Designing a minibinder against a Gp49-like protein

The target is a bacterial phage-derived Gp49-like protein: MGFIRYFPDDNSSSSNRLKKLIEEEFKNKNKKLFKRLEVELAKMDLIGADYIFSVLEEERGFNNKKKKIVVLESNFYELRVPKQSKEGVFRVYFTIFPDNKKIMILDAEYKTEKEPKRLEPARNKLKRLKKEAGWNE

The starting design is a 68-residue minibinder: MKFSEEEFEEMAEKFFEYFKKNGGPGSVIVRYKFIEDAVHRYAKENGIDEDVTDDLMLKLLRLLKEYV

The two are predicted to dock like this:
Amino acid sequence: MGFIRYFPDDNSSSSNRLKKLIEEEFKNKNKKLFKRLEVELAKMDLIGADYIFSVLEEERGFNNKKKKIVVLESNFYELRVPKQSKEGVFRVYFTIFPDNKKIMILDAEYKTEKEPKRLEPARNKLKRLKKEAGWNE
Amino acid sequence: MKFSEEEFEEMAEKFFEYFKKNGGPGSVIVRYKFIEDAVHRYAKENGIDEDVTDDLMLKLLRLLKEYV
Repeated sequence: MGFIRYFPDDNSSSSNRLKKLIEEEFKNKNKKLFKRLEVELAKMDLIGADYIFSVLEEERGFNNKKKKIVVLESNFYELRVPKQSKEGVFRVYFTIFPDNKKIMILDAEYKTEKEPKRLEPARNKLKRLKKEAGWNE
Repeated sequence: MKFSEEEFEEMAEKFFEYFKKNGGPGSVIVRYKFIEDAVHRYAKENGIDEDVTDDLMLKLLRLLKEYV
């Protein structure tokens, strides 16, 4: 049992396209960084939202370039692997379930340019999730 | 530095036993941070590169997930 869920959260996790993208395609983008991403995702899956809260507390007062987890908006977060790199960065966009335990992965990308391409899609998925699941921010 | 598969498994087992011994009924995150610090300290002291350290961490996280 783990705390990670992948958008959309249906009963067919083995067919989830976002999960497959992360698990199967990202390793081909950068093997070393993907292994680090796997470690972070495994921590999130094992510990759940408490891991996120712990990292946010440890990084309080850091400038954003040094943060592993950035708060984008209320209950909207970005995991960075690594924190800062010119060669490429995995970015995972996620939100925390109302139970304050489970984590919903909204979208992800391997970013090699300065402009993120999956941030706005992740934001739109969060808006949809809030409407459909009755989350209150 | 590289390890044989057998040496790697022995090292992972030692860290997992360390976690079980020191974990008690406390929160998973406190127990995990303790083991994470121990792994990184061991890697630094023994010149273990980051790739091998990440493999060890993944192995331990999988074991911990099945344990708890």

The site is mostly helical. Target residues Val39, Ala42, Leu46 and Ile47 form a hydrophobic strip, bordered by basic Lys35, Arg36 and Lys43 and acidic Glu38, Asp45, Asp50 and Glu58. The binder covers it with helices 2 and 3.

Every structure and binding outcome here is computed rather than measured. Each candidate is made from, and compared with, the parent sequence, meaning the best design so far.

The first candidate, E36A/D54K, changes a glutamate that forms a salt bridge with target Lys43 and an aspartate lying against target Lys35 and Val39. Predicted affinity decreases sharply, and the binder can no longer be placed reliably. Removing two acids and adding a lysine beside basic target residues probably spoils the charge match.

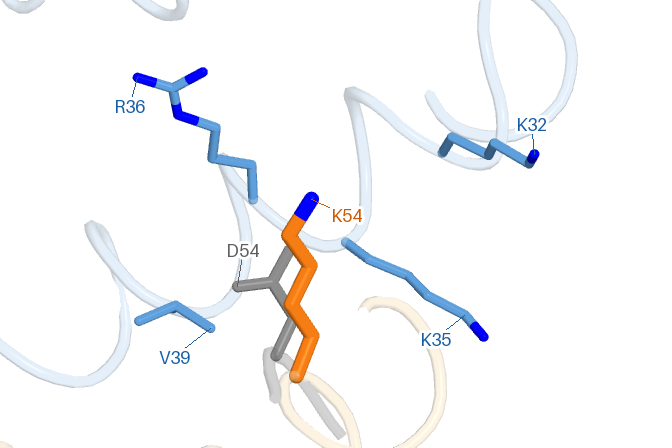
D54K near target Lys32, Lys35, Arg36 and Val39, with the old side chain gray, the new one orange and target residues blue. The close-ups each come from a single predicted structure, whose polar contacts are dashed; the description keeps to bonds found in a majority of the models.

K65R replaces a lysine paired with target Asp45. Predicted binding is about the same, so the parent sequence stays. Arginine keeps the salt bridge and reaches target Leu46, while binder Tyr32 gains a hydrogen bond to target Lys43. Either positive side chain seems to serve.

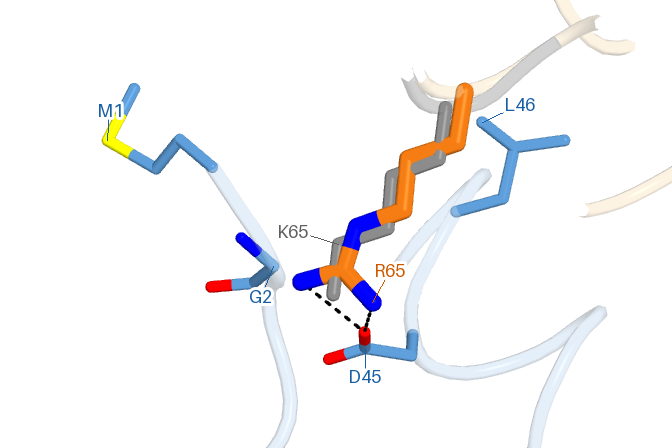
K65R with target Met1, Gly2, Asp45 and Leu46.

I29L alters a helix 2 residue resting on target Ile47. The modelled interface improves, and the swap is kept. Leucine retains that contact and adds target Asp50 and Ser54, probably because branching farther from the backbone lets it cover more surface.

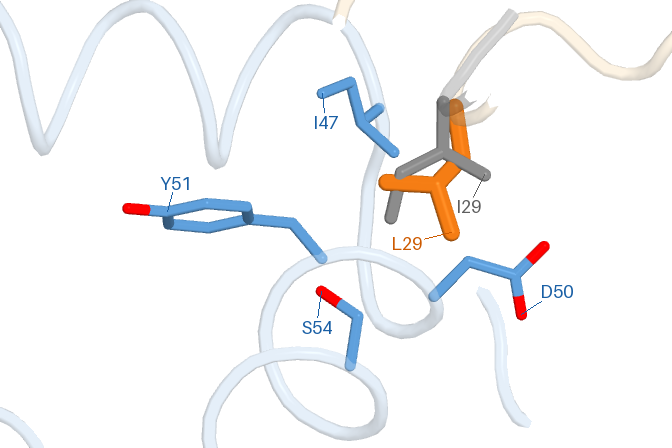
I29L with target Ile47, Asp50, Tyr51 and Ser54.

E50M/D54E changes two helix 3 acids that both pair with target Arg36; binder Asp54 also touches target Lys35 and Val39. This candidate is expected to be a weaker binder and is dropped. Methionine finds no steady partner, glutamate keeps only the salt bridge, and binder Asp51 loses its bridge to target Lys35. Lost charge pairs and looser packing may both contribute.

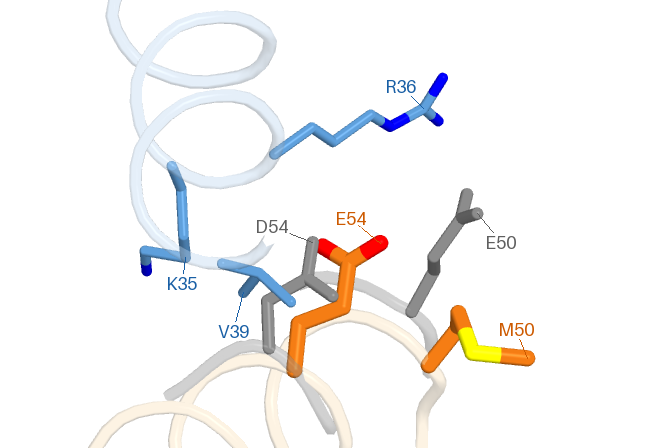
E50M/D54E with target Lys35, Arg36 and Val39.

In V28T/I48V/L61I/R62A, the outgoing valine touches target Leu46, and the leucine target Ala42 and Lys43. The arginine grazes target Glu38, while the loop isoleucine has no steady contact. Predicted affinity increases, and all four swaps carry forward. Binder Thr28 now touches target Leu46 and Ile47, and binder Ile61 target Ala42 and Leu46; the other two new residues have no lasting partner. Binder Tyr32 also reaches target Leu46, though binder Leu29 leaves target Asp50. Fuller packing around target Leu46 may explain the gain, but no single swap can be credited.

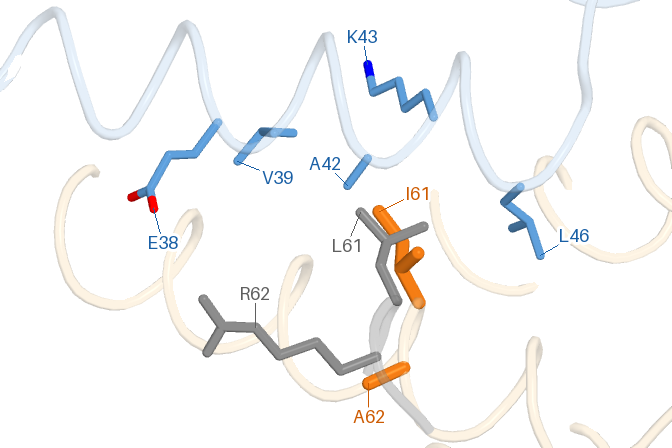
L61I/R62A with target Glu38, Val39, Ala42, Lys43 and Leu46.

Y32F removes the hydroxyl from a helix 2 ring lying on target Lys43, Leu46 and Ile47. The modelled interaction is essentially unchanged, and the swap is not adopted. Phenylalanine keeps the same partners, suggesting that the ring does most of the work, and binder Met57 picks up target Val39.

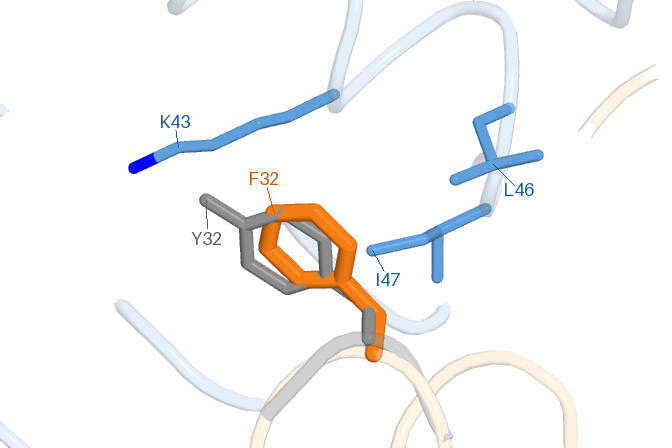
Y32F with target Lys43, Leu46 and Ile47.

E50Q/K65R changes the glutamate paired with target Arg36 and the lysine that pairs with target Asp45 and touches target Leu46. The pair is predicted to improve binding and enters the parent sequence. Glutamine rests on target Arg36 without a salt bridge, arginine keeps only the bridge to target Asp45, and binder Tyr32 slips off target Leu46. These contacts do not explain the gain.

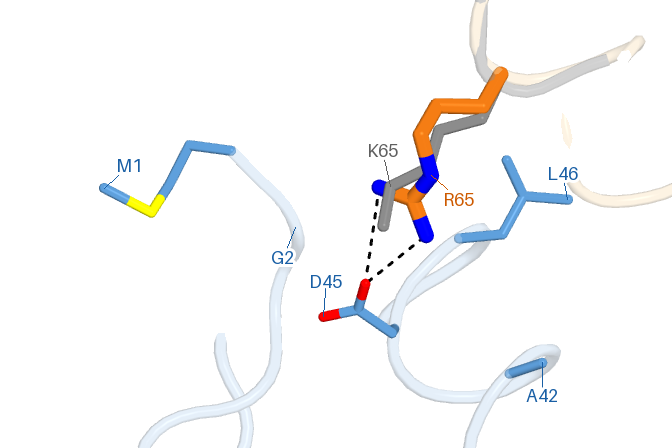
K65R with target Met1, Gly2, Ala42, Asp45 and Leu46.

D37A trims a helix 2 aspartate with no steady target contact. Predicted affinity holds level, and the parent sequence is retained. Binder Asp51 gains a contact with target Lys32, but the alanine makes none, as fits a position outside the interface.

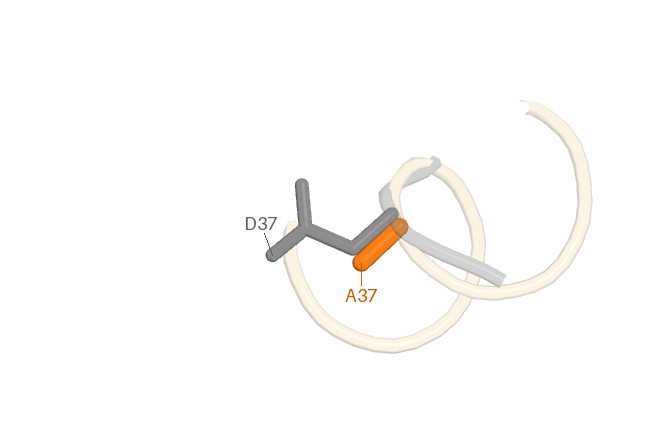
D37A, with no target residue close enough to draw.

F8A/Y32F changes a helix 1 phenylalanine with no steady target partner, and the tyrosine that now touches target Lys43 and Ile47 and hydrogen-bonds to the former. The modelled interaction gets stronger, so both swaps stay. Binder Phe32 covers target Lys43, Leu46 and Ile47. Binder Leu29 and Met57 gain target Asp50 and Val39 respectively, while binder Thr28 leaves target Leu46. Since Y32F alone was neutral in an earlier parent sequence, the gain may depend on F8A or the intervening swaps.

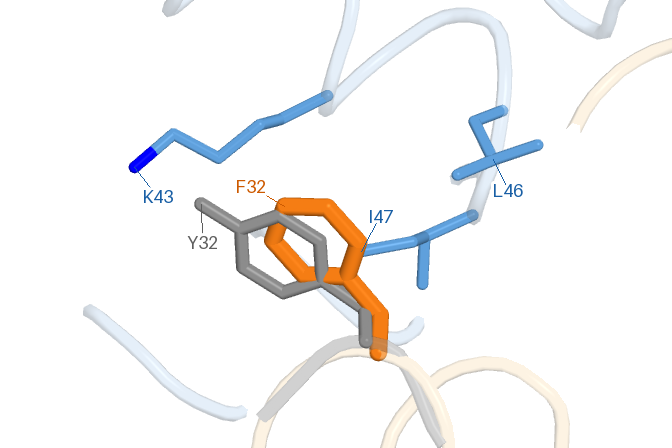
Y32F beside target Lys43, Leu46 and Ile47.

F32I/M57I/L64P/V68Q replaces that ring, the methionine on target Val39, the leucine on target Leu46, and a terminal valine grazing the same residue. The modelled interface deteriorates severely, and the candidate is discarded. Binder Ile32 keeps the ring's partners, binder Ile57 only brushes target Val39, and the proline and glutamine make no steady contact. Binder Glu36 adds packing against target Lys43, but binder Arg65 loses its salt bridge and binder Leu29 loses target Asp50. Proline plausibly distorts the end of helix 3, though its effect is not isolated.

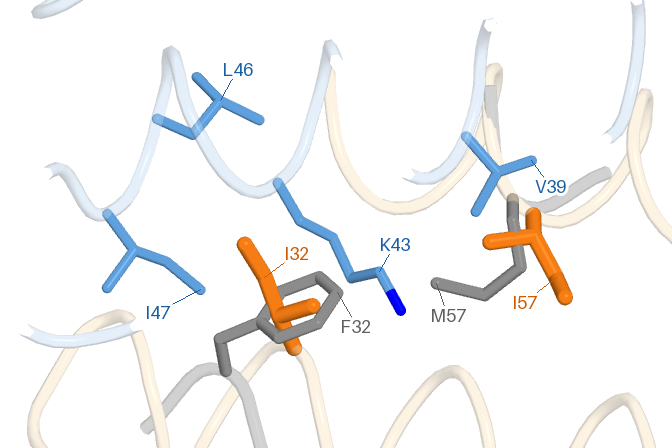
F32I/M57I with target Val39, Lys43, Leu46 and Ile47.

L29R/R65N changes the leucine on target Ile47, Asp50 and Ser54, and the arginine paired with target Asp45. Predicted affinity decreases, so neither swap is kept. The new arginine misses target Ser54, and the asparagine only skims target Asp45 and Leu46. Binder Lys33 loses its bridge to target Glu58, although binder Leu58 gains target Lys35. The two lost salt bridges are a likely cause.

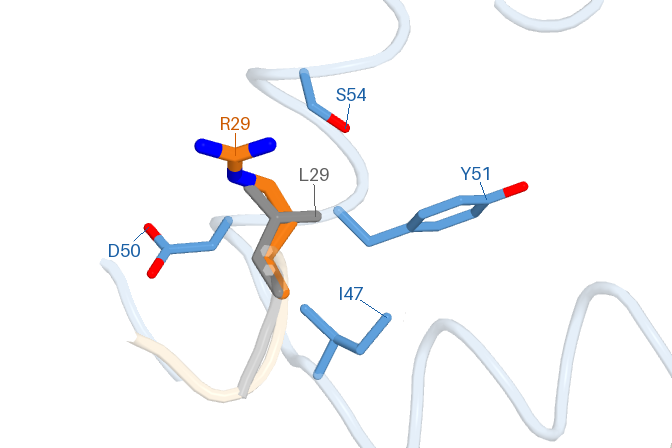
L29R with target Ile47, Asp50, Tyr51 and Ser54.

Q50M/D54Q/L64K/R65E runs along helix 3. The outgoing glutamine grazes target Arg36, while the aspartate pairs with it and touches target Lys35 and Val39. The leucine covers target Leu46, and the arginine pairs with target Asp45. The set is predicted to impair binding greatly and is dropped. Methionine and glutamate find no steady partners, binder Gln54 loses target Arg36, and the lysine only brushes target Asp45 and Leu46. Binder Tyr67 meets target Leu46, apparently too little to offset two lost bridges and an acid placed near target Asp45.

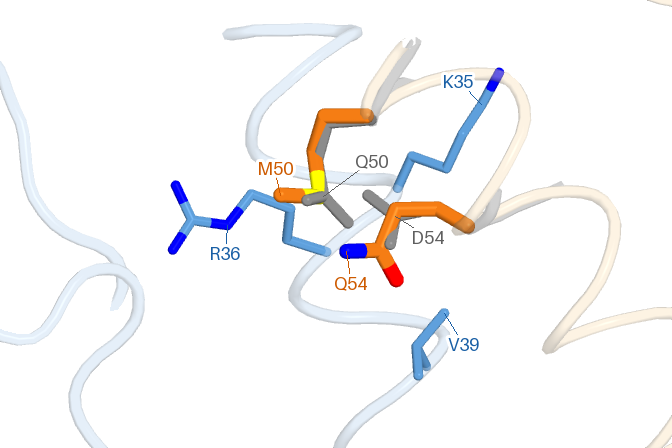
Q50M/D54Q with target Lys35, Arg36 and Val39.

G24P/R31M alters a loop glycine and a helix 2 arginine, neither in steady contact with the target. The modelled interaction gets weaker, and the parent sequence stands. The new residues also lack partners. Binder Leu29 and Phe32 lose target Asp50 and Leu46 respectively, while binder Thr28 gains target Leu46 and binder Asp51 pairs with target Lys35. The effect seems indirect, perhaps a shift of helix 2.

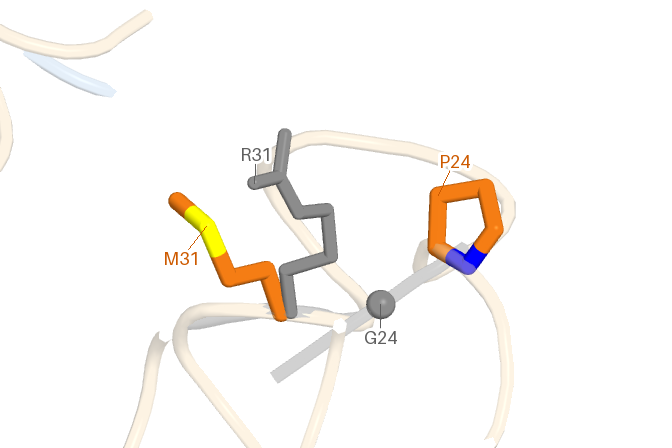
G24P/R31M, with no target residue close enough to draw.

L29I/L64F replaces two leucines, one on target Ile47, Asp50 and Ser54, the other on target Leu46. The candidate is expected to be a much weaker binder and is set aside. Phenylalanine still touches target Leu46, but isoleucine keeps only target Ile47, which binder Thr28 loses. Isoleucine again appears to lack leucine's reach.

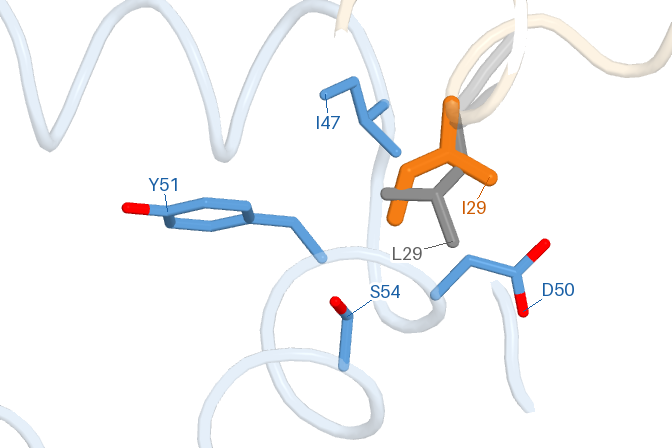
L29I with target Ile47, Asp50, Tyr51 and Ser54.

L64F alone changes the leucine on target Leu46. The modelled interface deteriorates, and the swap is not kept. The contact persists, so the bulkier ring may simply fit less well. The loss is smaller than with L29I/L64F, implying that L29I carries its own cost.

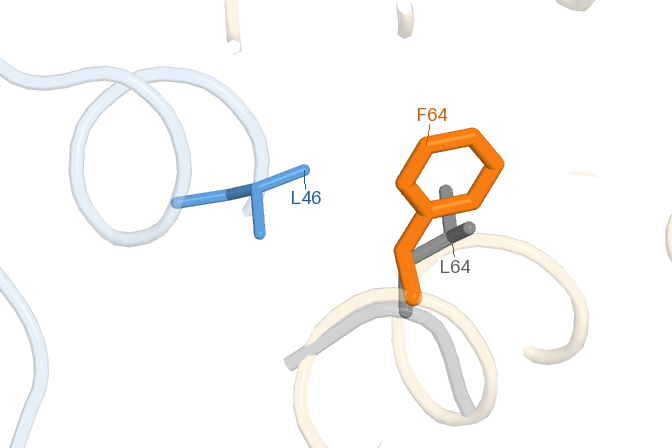
L64F with target Leu46.

Q50D/L58D changes the glutamine grazing target Arg36 and a helix 3 leucine lying on target Glu38 and Val39. Predicted affinity decreases steeply, leaving the parent sequence in place. Binder Asp50 likewise only grazes target Arg36. Binder Asp58 pairs with target Lys35 but sits close to target Glu38, and binder Asp54 loses its packing against target Lys35 and Val39. Repulsion between acids and lost hydrophobic cover probably outweigh the new bridge.

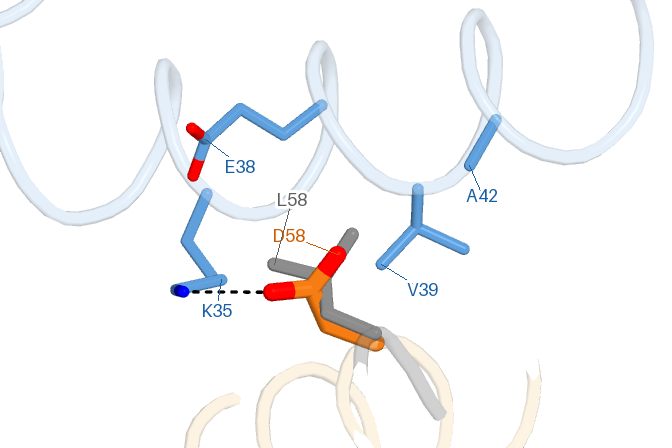
L58D with target Lys35, Glu38, Val39 and Ala42.

The best design carries F8A/V28T/I29L/Y32F/I48V/E50Q/L61I/R62A/K65R. Its interface is confidently modelled, and it is expected to be a much stronger binder than the start: MKFSEEEAEEMAEKFFEYFKKNGGPGSTLVRFKFIEDAVHRYAKENGVDQDVTDDLMLKLIALLREYV

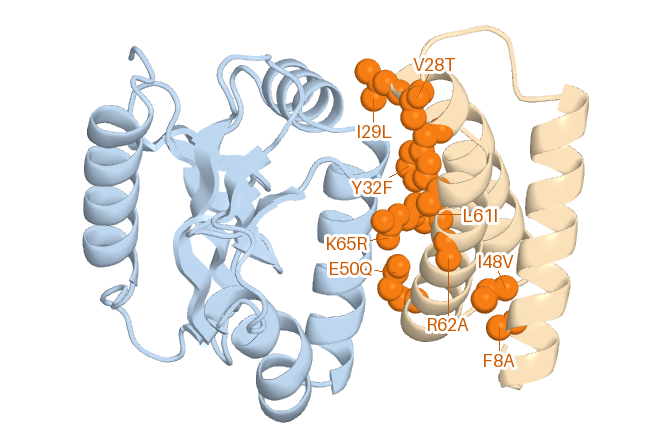
The final complex, with the target pale blue, the binder pale orange and side chains that differ from the start as orange spheres.

The predictions favor a binder that covers the hydrophobic strip with well-fitted, mostly nonpolar side chains. On binder helix 2, that means leucine rather than isoleucine at 29, with Thr28 and Phe32 beside it on target Ile47. On helix 3, binder Met57 and Leu58 cover target Val39, while binder Ile61 and Leu64 meet target Leu46.

Around the strip, they favor complementary charges: binder Glu36, Asp54 and Asp55 against target Lys43, Arg36 and Lys35, and binder Lys33 and Arg65 against target Glu58 and Asp45. Binder position 50 need not be charged. They disfavor phenylalanine at binder position 64 and, on the evidence of combined swaps only, charge reversal at 54 or 65, an acid at 58, proline or lysine at 64, and G24P/R31M away from the interface.